Redesigning a minibinder against a Streptomyces phosphopantetheinyl transferase

The target was a 4'-phosphopantetheinyl transferase superfamily protein from Streptomyces.

Target sequence: MRVGRVIDTSPFGAAPLPTAPPKDPEVWAVRGLAGYAPVLDADEHRRAAALRREADREIYVAAHTALRVVIGACLGEDPLAVRFTREDCPGCGGPHGRPALAGTYGRHEAVGPQAHPESDVAPPLHFSLSHTHGLALIALAATPVGVDVEALPGARAVADVAGTLHPDERGFLAQLPAEERPFAFARCWTRKEAYLKGTGEGLGGGGFARTVVGAAAHPLPLPGWTLTDVRVPDGYAAAIAVRD

Starting binder, 94 residues: GEELLEKILSPEEQQKLIDRAVELYKIYVGDDVDEDDVRFLRSVLRKRVGEVPRITAREFIDTAARILAFQSGSGSEEETFEETREELKKVLAE

In silico complex, binder last:
């Protein structure tokens, strides 16, 4: 039996910041500001203020501060100088696709024409951010990437949401002991979310039910993407999807 | 009240509850809400209504509140479930 691949996280505030865009995928775990002062632009401040719950505001502020700090460190830039944009949605063409870096770092291509061949080539940098109650993840990669983290659902909630999965995945869950279903469901969900975030398709295009990623210990292969579970604290599940 | 929870939902009541659940989801997620996630939520709730003939208010409201608690990632599961349940019950009193 093959053991499923799992990627470890770098804890924000404890692990040393990067000095360059990573060559291999990296995942940062964020639980709080970890001694950093908040670093948000005006729009991010407004979004944080609109959240009703203090805990949601706290994780939002911590996650977006960490995103700016880590990306800023990769680029050698002030965290507030980092600029974000939205890609076009691959489904409808509208301006609500996945968040991306503005400029050459947000492109799918590894290098841009602004770089001198070998010495001026800017390393590609793609990111994905996911947060849930009490935890956020930041994925960085040289190619398009998606990450998702979820707190485990209660057993009752699994019964209500399992219908969102592909029939094969629902059947697998139904065969598990009831106490194992919350984690298997969350594992399946985060794999699908990470993939759909990486492609930019999102949940609304029907791909969530059609895409089979599996709920067992090993994710099923996806053409053109590497899907890997992320090691997170008990009570959560997480996955990363990276374009090959 | 509690007797309203045992009521079989009319198509009009189903639609009002679905619309309110979507509104609550947007409030929980805030300005970052993705319209694809909203469409997904709406489709899941419509499918649930279609799968349960003569669905009661309790069955729908509890299901919707659990789905919202999981999908929104807002607060703890219990906290968001209870808040959503109470908000959806108010639609029945209207």
């Amino acid at each position: 039996m093959r053991v499923g691949r799992v990627i470890d996280t770098s804890p924000f505030g404890a692990a040393p910041l990067p000095t360059a865009p990573p060559k291999d995928p990296e995942v940062w775990a964020v639980r709080g500001l970890a001694g950093y002062a908040p670093v948000l632009d005006a729009d991010e401040h407004r979004r944080a203020a609109a959240l009703r719950r203090e805990a949601d505001r706290e994780i939002y502020v911590a996650a977006h501060t960490a995103l700016r700090v880590v990306i800023g460190a990769c680029l050698g830039e002030d965290p507030l100088a980092v600029r974000f944009t939205r890609e076009d949605c691959p489904g409808c063409g509208g301006p609500h696709g996945r968040p991306a870096l503005a400029g050459t770092y947000g492109r799918h291509e590894a290098v841009g024409p602004q770089a001198h061949p070998e010495s001026d080539v800017a390393p590609p940098l793609h990111f994905s951010l996911s947060h849930t109650h009490g935890l956020a993840l930041i994925a960085l990669a040289a190619t398009p990437v998606g990450v998702d983290v979820e707190a485990l659902p209660g057993a009752r909630a699994v019964a209500d949401v399992a219908g969102t999965l592909h029939p094969d995945e629902r059947g697998f869950l139904a065969q598990l002991p009831a106490e194992e279903r919350p984690f298997a469901f969350a594992r399946c969900w985060t794999r699908k979310e990470a993939y759909l975030k990486g492609t930019g398709e999102g949940l609304g295009g029907g791909g969530f039910a059609r895409t089979v990623v599996g709920a067992a210990a090993h994710p099923l292969p996806l053409p053109g993407w590497t899907l890997t579970d992320v090691r997170v604290p008990d009570g959560y599940a997480a996955a990363i999807a990276v374009r090959d | 009240g509690e007797e309203l929870l045992e009521k079989i939902l009319s198509p009009e009541e189903q639609q009002k509850l679905i619309d309110r659940a979507v509104e609550l989801y947007k409030i929980y997620v805030g300005d970052d809400v993705d319209e694809d996630d909203v469409r997904f939520l709406r489709s899941v709730l419509r499918k649930r209504v279609g799968e349960v003939p003569r669905i009661t208010a309790r069955e729908f409201i509890d299901t919707a509140a659990r789905i919202l608690a999981f999908q929104s990632g807002s607060g703890s599961e219990e906290e968001t479930f209870e808040e959503t349940r109470e908000e959806l019950k108010k639609v029945l009193a209207e």

Every structure and binding outcome here was computed rather than measured.

1. The first variant swapped the binder's Arg39 to Gln in helix 3 and Gly75 to Thr in a loop. Its predicted interface was far weaker, and the starting design remained the baseline. No reliable binding pose emerged. Arg39 had only grazed the target, while Gly75's backbone had hydrogen-bonded to the target's Asp56 and His133. Threonine may not suit a backbone shape that glycine adopts easily, though neither swap was tested alone.

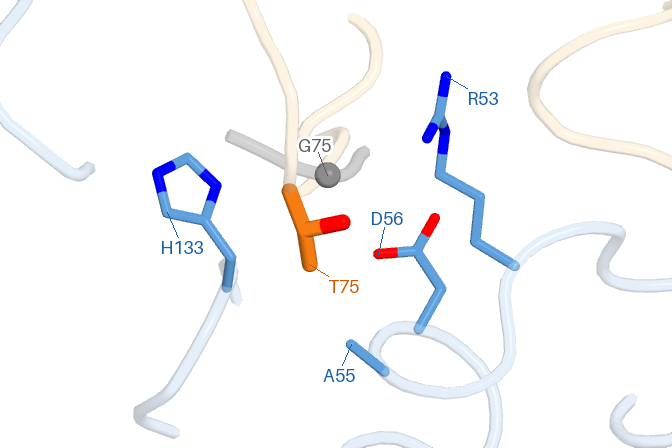
Gly75 to Thr near the target's Arg53, Asp56 and His133, with the old residue gray, the new one orange and the target's residues blue. In every panel, a dashed line is a polar contact in that particular model; the text follows the consensus of the predictions, so the two can differ.

2. According to the prediction, swapping Asp31 to Pro and Gly73 to Lys, both in loops, made the binder better at holding the target. Pro31 kept the packing against the target's Arg47, added a backbone hydrogen bond to it and reached Ala50. Lys73 gave up glycine's backbone bond with the target's His133 but extended to its strands, forming a salt bridge with Asp148, hydrogen-bonding to Ser130 and Val149's backbone, and resting against Thr132 and Glu150. This became the baseline.

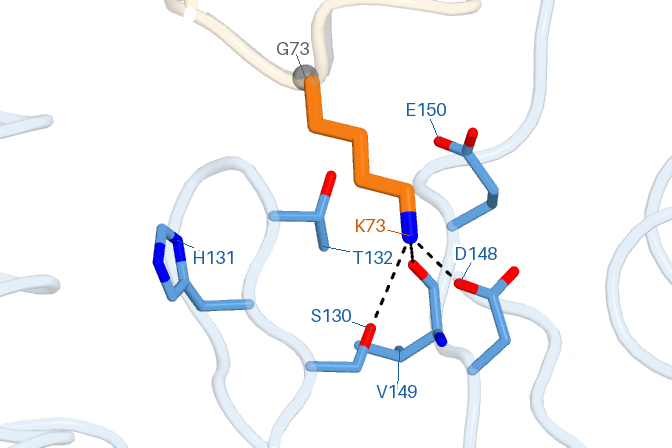
Gly73 to Lys, with the target's Ser130, Thr132, Asp148, Val149 and Glu150.

3. Checked in silico, Arg66 to Val in helix 4 with Lys73 to Arg looked like a wash, so the baseline stood. Val66 lost a salt bridge to the target's Asp160 but also removed a positive charge from beside its Arg156, effects that may have canceled. Arg73 traded the bond to the target's Ser130 for wider charge pairing with Asp148, Glu150 and Glu193.

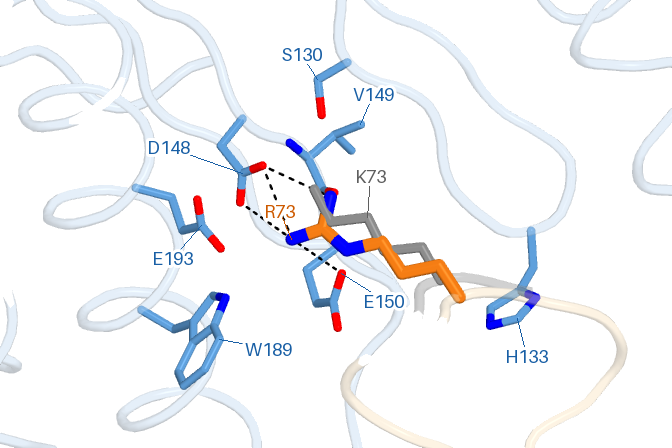
Lys73 to Arg, with the target's Ser130, Asp148, Glu150 and Glu193.

4. With Glu77 to Met and Thr80 to Ser, both in helix 5, the modelled interface was neither stronger nor weaker. Glu77 had lain against the target's Pro153 and hydrogen-bonded to Gly154's backbone, whereas methionine settled on Ala151. Ser80 lost threonine's hydrogen bond to the target's Arg53, which the binder's Tyr28 now touched. The old bonds seemed replaceable, but neither swap was kept.

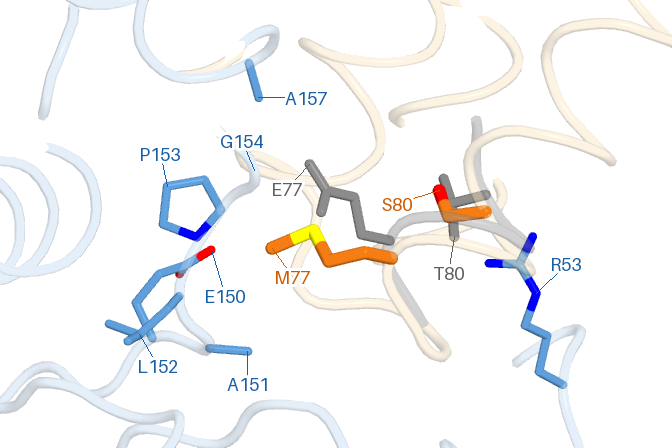
Glu77 to Met and Thr80 to Ser, with the target's Arg53, Ala151, Pro153 and Gly154.

5. Returning Lys73 to Gly and swapping Glu83 to Asp in helix 5 left the predicted hold no better or worse, and the baseline unchanged. Gly73 lost the strand contacts and recovered its backbone bond with the target's His133. The shorter Asp83 still paired with the target's Arg53, but no longer with Arg52. Losing the lysine at no apparent cost hinted that Pro31 mattered in variant 2, although the accompanying swap clouded the comparison.

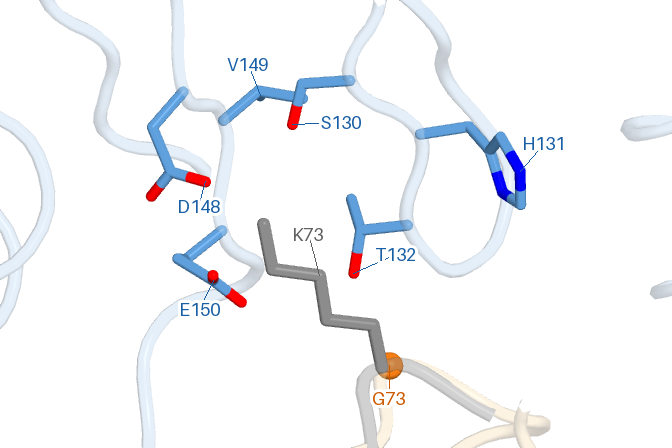
Lys73 to Gly, with the target's Ser130, Thr132, Asp148 and Glu150.

6. Ile27 to Val in helix 2 with Phe70 to Asn in helix 4 computed as a downgrade and was dropped. Val27 lost isoleucine's contact with the target's Arg52. Phe70 had nestled among the target's Glu150, Pro153, Phe185 and Trp189, but asparagine instead hydrogen-bonded to Asp160's backbone, with the binder in a different pose. A small polar side chain probably could not fill that largely hydrophobic pocket.

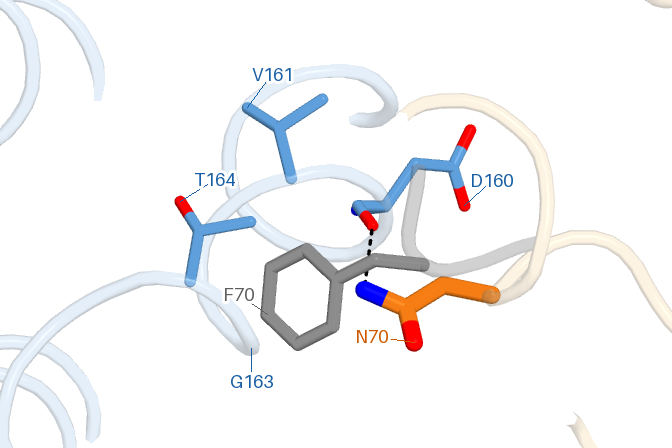
Phe70 to Asn near the target's Asp160, Val161 and Thr164, with the old binder laid onto the new pose.

7. Under Ile27 to Glu and, in helix 4, Thr63 to Ile, the predicted interface grew stronger. Glu27 turned simple packing against the target's Arg52 into a salt bridge, a natural match of charges. Ile63 sat against the target's Asp160, as threonine had. The binder's Lys47 and Gln71 also picked up contacts with the target's Gly163 and Trp189, respectively. Both swaps entered the baseline, with the credit undivided.

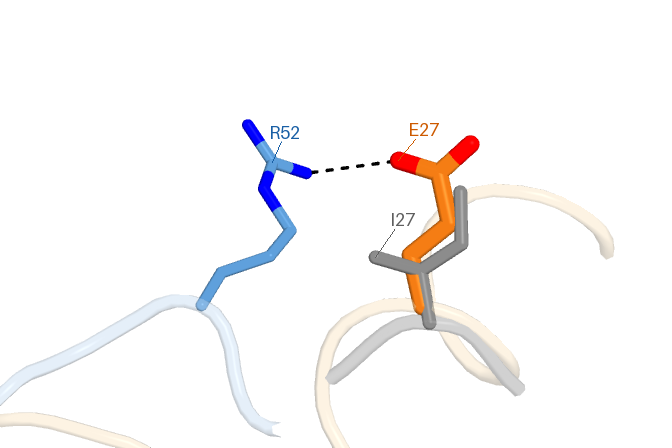
Ile27 to Glu beside the target's Arg52.

8. Swapping Phe70 to Glu and, in helix 5, Glu79 to Lys made the binder far worse at holding the target in the prediction. The pose changed, and Glu70 touched the target's Thr164 in place of the pocket. Lys79 lost glutamate's salt bridge to the target's Arg53. Both swaps plausibly hurt, since one offered a charge to a greasy pocket and the other offered a positive charge to an arginine. Neither was kept.

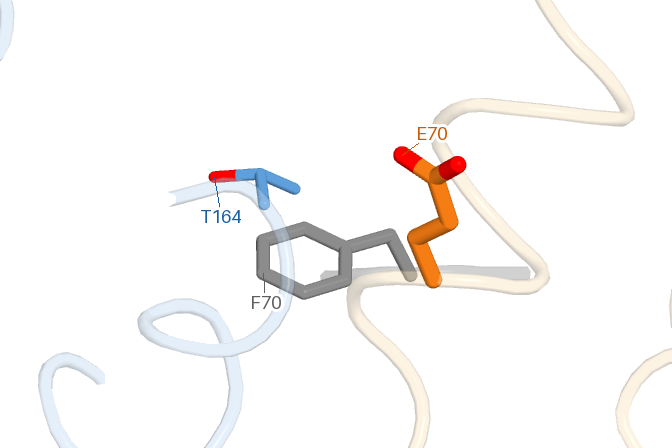
Phe70 to Glu near the target's Thr164, with the old binder laid onto the new pose.

9. In silico, Asp32 to Glu in a loop with Gln71 to Asn in helix 4 looked like a large downgrade, and the baseline held. Glu32 kept the salt bridge to the target's Arg47 and added a hydrogen bond to Tyr60. The shorter Asn71 only brushed the target's Trp189, where glutamine had packed. That loss may have mattered, but the contacts did not explain so large a drop.

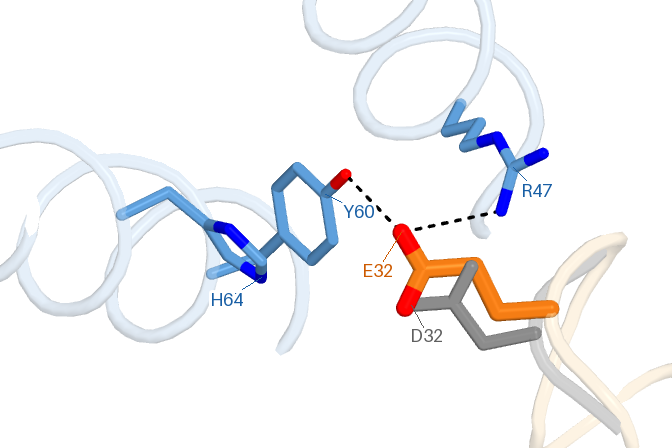
Asp32 to Glu, with the target's Arg47, Tyr60 and His64.

10. With Glu27 to Asp and, in helix 3, Lys47 to His, the computed interface stayed about as strong, and the baseline remained. Asp27 fell short of a salt bridge with the target's Arg52, while His47 lay against the target's Gly163 just as lysine had. The binder's Arg39 gained a contact with the target's Gly204. The bridge from position 27 therefore appeared dispensable in this combination.

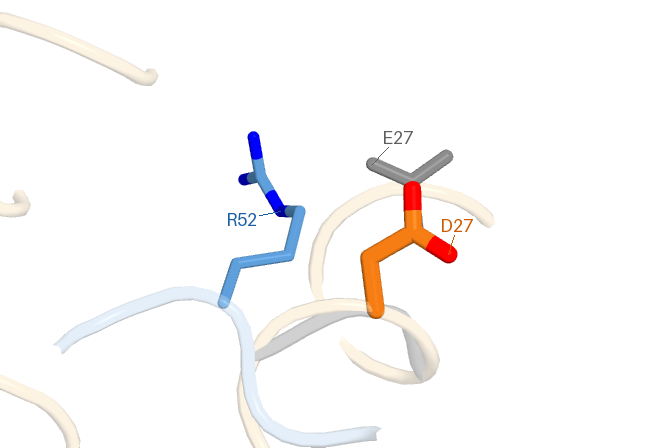
Glu27 to Asp beside the target's Arg52.

11. This variant swapped Gly30 to Val and Ser74 to Glu in loops, along with Arg66 to Tyr. Its predicted hold was far worse, with no dependable pose, and it was set aside. Gly30 had only skimmed the target's Leu51, Arg66 had paired with its Asp160, and Ser74 had hydrogen-bonded to its Arg53 and Asp56. Glu74 may have repelled that aspartate. Valine had been tolerated at 66, so any harm from tyrosine more likely came from its bulk than from the missing salt bridge.

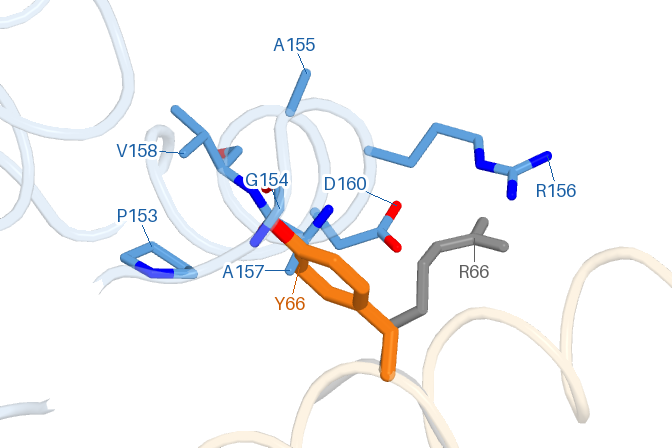
Arg66 to Tyr near the target's Arg156, Ala157 and Asp160, with the variant laid onto the earlier design's pose.

12. Asp36 to Leu in helix 3 with Glu77 to Val was modelled as a major downgrade and went no further. Leu36 touched the target's Gly204, as aspartate had. Val77 lost the contacts with the target's Pro153 and Gly154 and hardly reached Leu152. Methionine had shed those same contacts without apparent harm, so their loss alone was a poor explanation. Valine's short, branched shape or the loss of Asp36's polarity may have contributed.

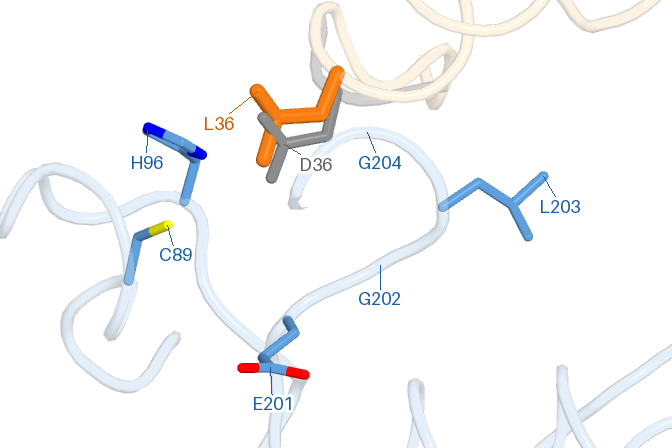
Asp36 to Leu, with the target's His96, Gly202, Leu203 and Gly204.

13. Under three adjacent loop swaps, Gly30 to Ala, Pro31 to Val and Asp32 to Ala, the predicted interface became much weaker. Ala30 gained packing on the target's Leu51, but Val31 largely let go of its Arg47 and Ala50, and Ala32 lost the salt bridge to that arginine. The binder's Lys47, Gln71 and Ser76 lost contacts too. The loop's grip on the target's Arg47 probably helped seat the whole binder, and the baseline kept its original loop.

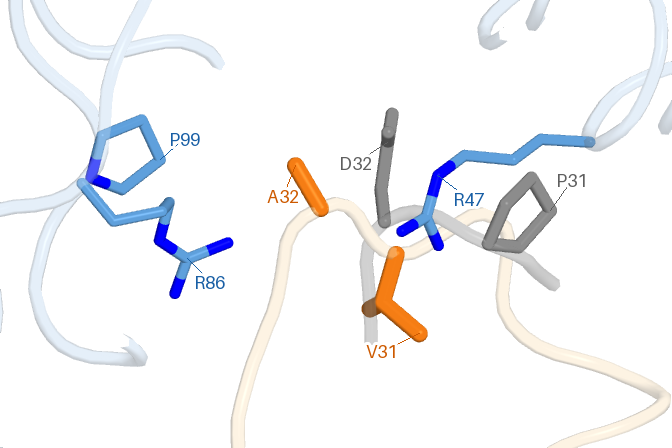
Pro31 to Val and Asp32 to Ala near the target's Arg47, Arg86 and Pro99, with the old binder laid onto the new pose.

14. By the prediction, Phe70 to Tyr with Glu77 to Arg made the binder far worse at holding the target, so neither was adopted. Tyr70 stayed in the pocket but lost phenylalanine's contact with the target's Val161. Arg77 left the target's Pro153 and Gly154, only glancing off Ala151 and Leu152. Burying tyrosine's hydroxyl may have been costly, though the charge reversal at 77 could also have been responsible.

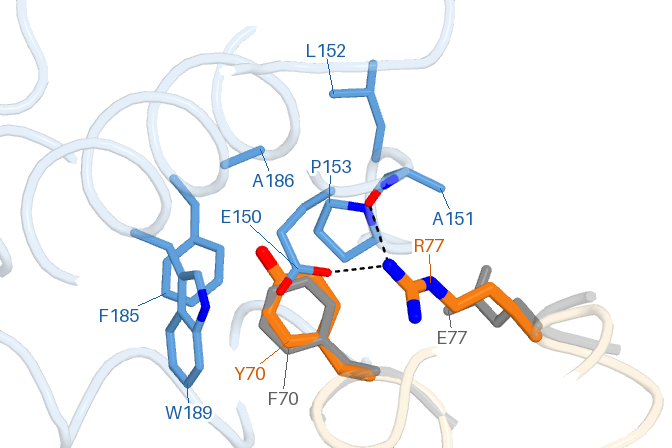
Phe70 to Tyr and Glu77 to Arg, with the target's Glu150, Pro153, Phe185 and Trp189.

15. Checked in silico, Asp34 to Glu and Ser76 to Thr in loops, with Asp37 to Gln in helix 3, looked like an upgrade. Asp34 had scarcely touched the target's His96, whereas the longer glutamate reached a salt bridge with its Arg86. Gln37 remained marginal at the target's Leu203, and Thr76 kept the packing on its His133 without serine's backbone bond. The binder's Asp32 and Asp36 gained hydrogen bonds to the target's Tyr60 and Leu203 backbone, respectively, while its Glu79 left the target's Arg53. The new bridge was a plausible contributor, and all three swaps were kept.

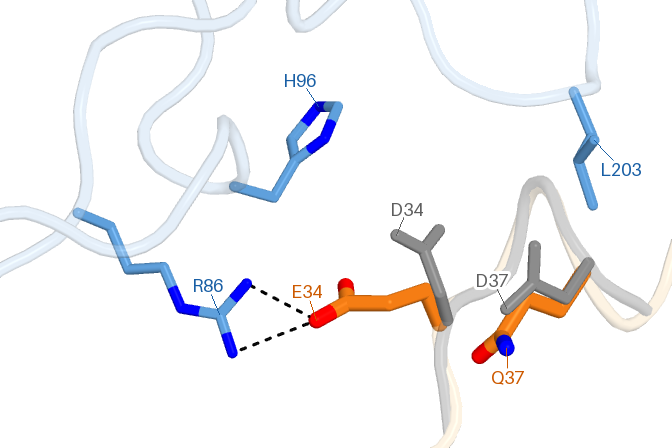
Asp34 to Glu and Asp37 to Gln, with the target's Arg86, His96 and Leu203.

Variant 15 was the best overall, with a confidently modelled interface and far better predicted binding than the start. It carried Glu27, Pro31, Glu34, Gln37, Ile63, Lys73 and Thr76.

Final binder: GEELLEKILSPEEQQKLIDRAVELYKEYVGPDVEEDQVRFLRSVLRKRVGEVPRITAREFIDIAARILAFQSKSGTEEETFEETREELKKVLAE

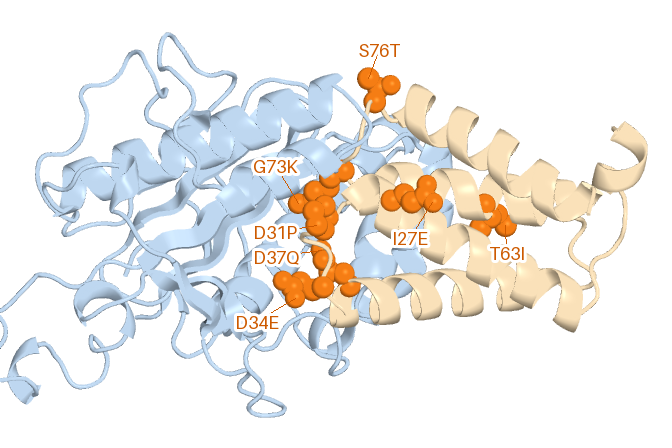
The final complex, with the target pale blue, the binder pale orange and the side chains that differ from the start as orange spheres.

For this target, the predictions favored a hydrophobic center with matched charges around it. The binder's Phe70 filled the pocket lined by the target's Pro153, Val161, Phe185 and Trp189, and every variant that replaced it fared worse, though always alongside another swap. The binder's Phe40, never varied, covered the target's Thr164, Trp189, Leu203 and Phe208, with Gln71 and Ile63 adding packing nearby.

The models also favored acidic side chains long enough to reach the target's arginines: the binder's Asp32, beside Pro31, for Arg47, Glu34 for Arg86, Glu27 for Arg52, and Glu83 for Arg52 and Arg53. Binder Arg48 and Arg66 met the target's Asp160, and Lys73 met its Asp148 and Glu150. Several of these pairings, including those from positions 27, 66 and 73, could be lost with little predicted change.

The predictions argued against polar or charged residues at binder position 70, removing Pro31 and Asp32 together, and enlarging Ser74 or Gly75 beside the target's Asp56. Bulk at 66, a shorter side chain at 71, leucine at 36, valine or arginine at 77, and lysine at 79 also appeared only in much weaker modelled interfaces, although none was tested alone.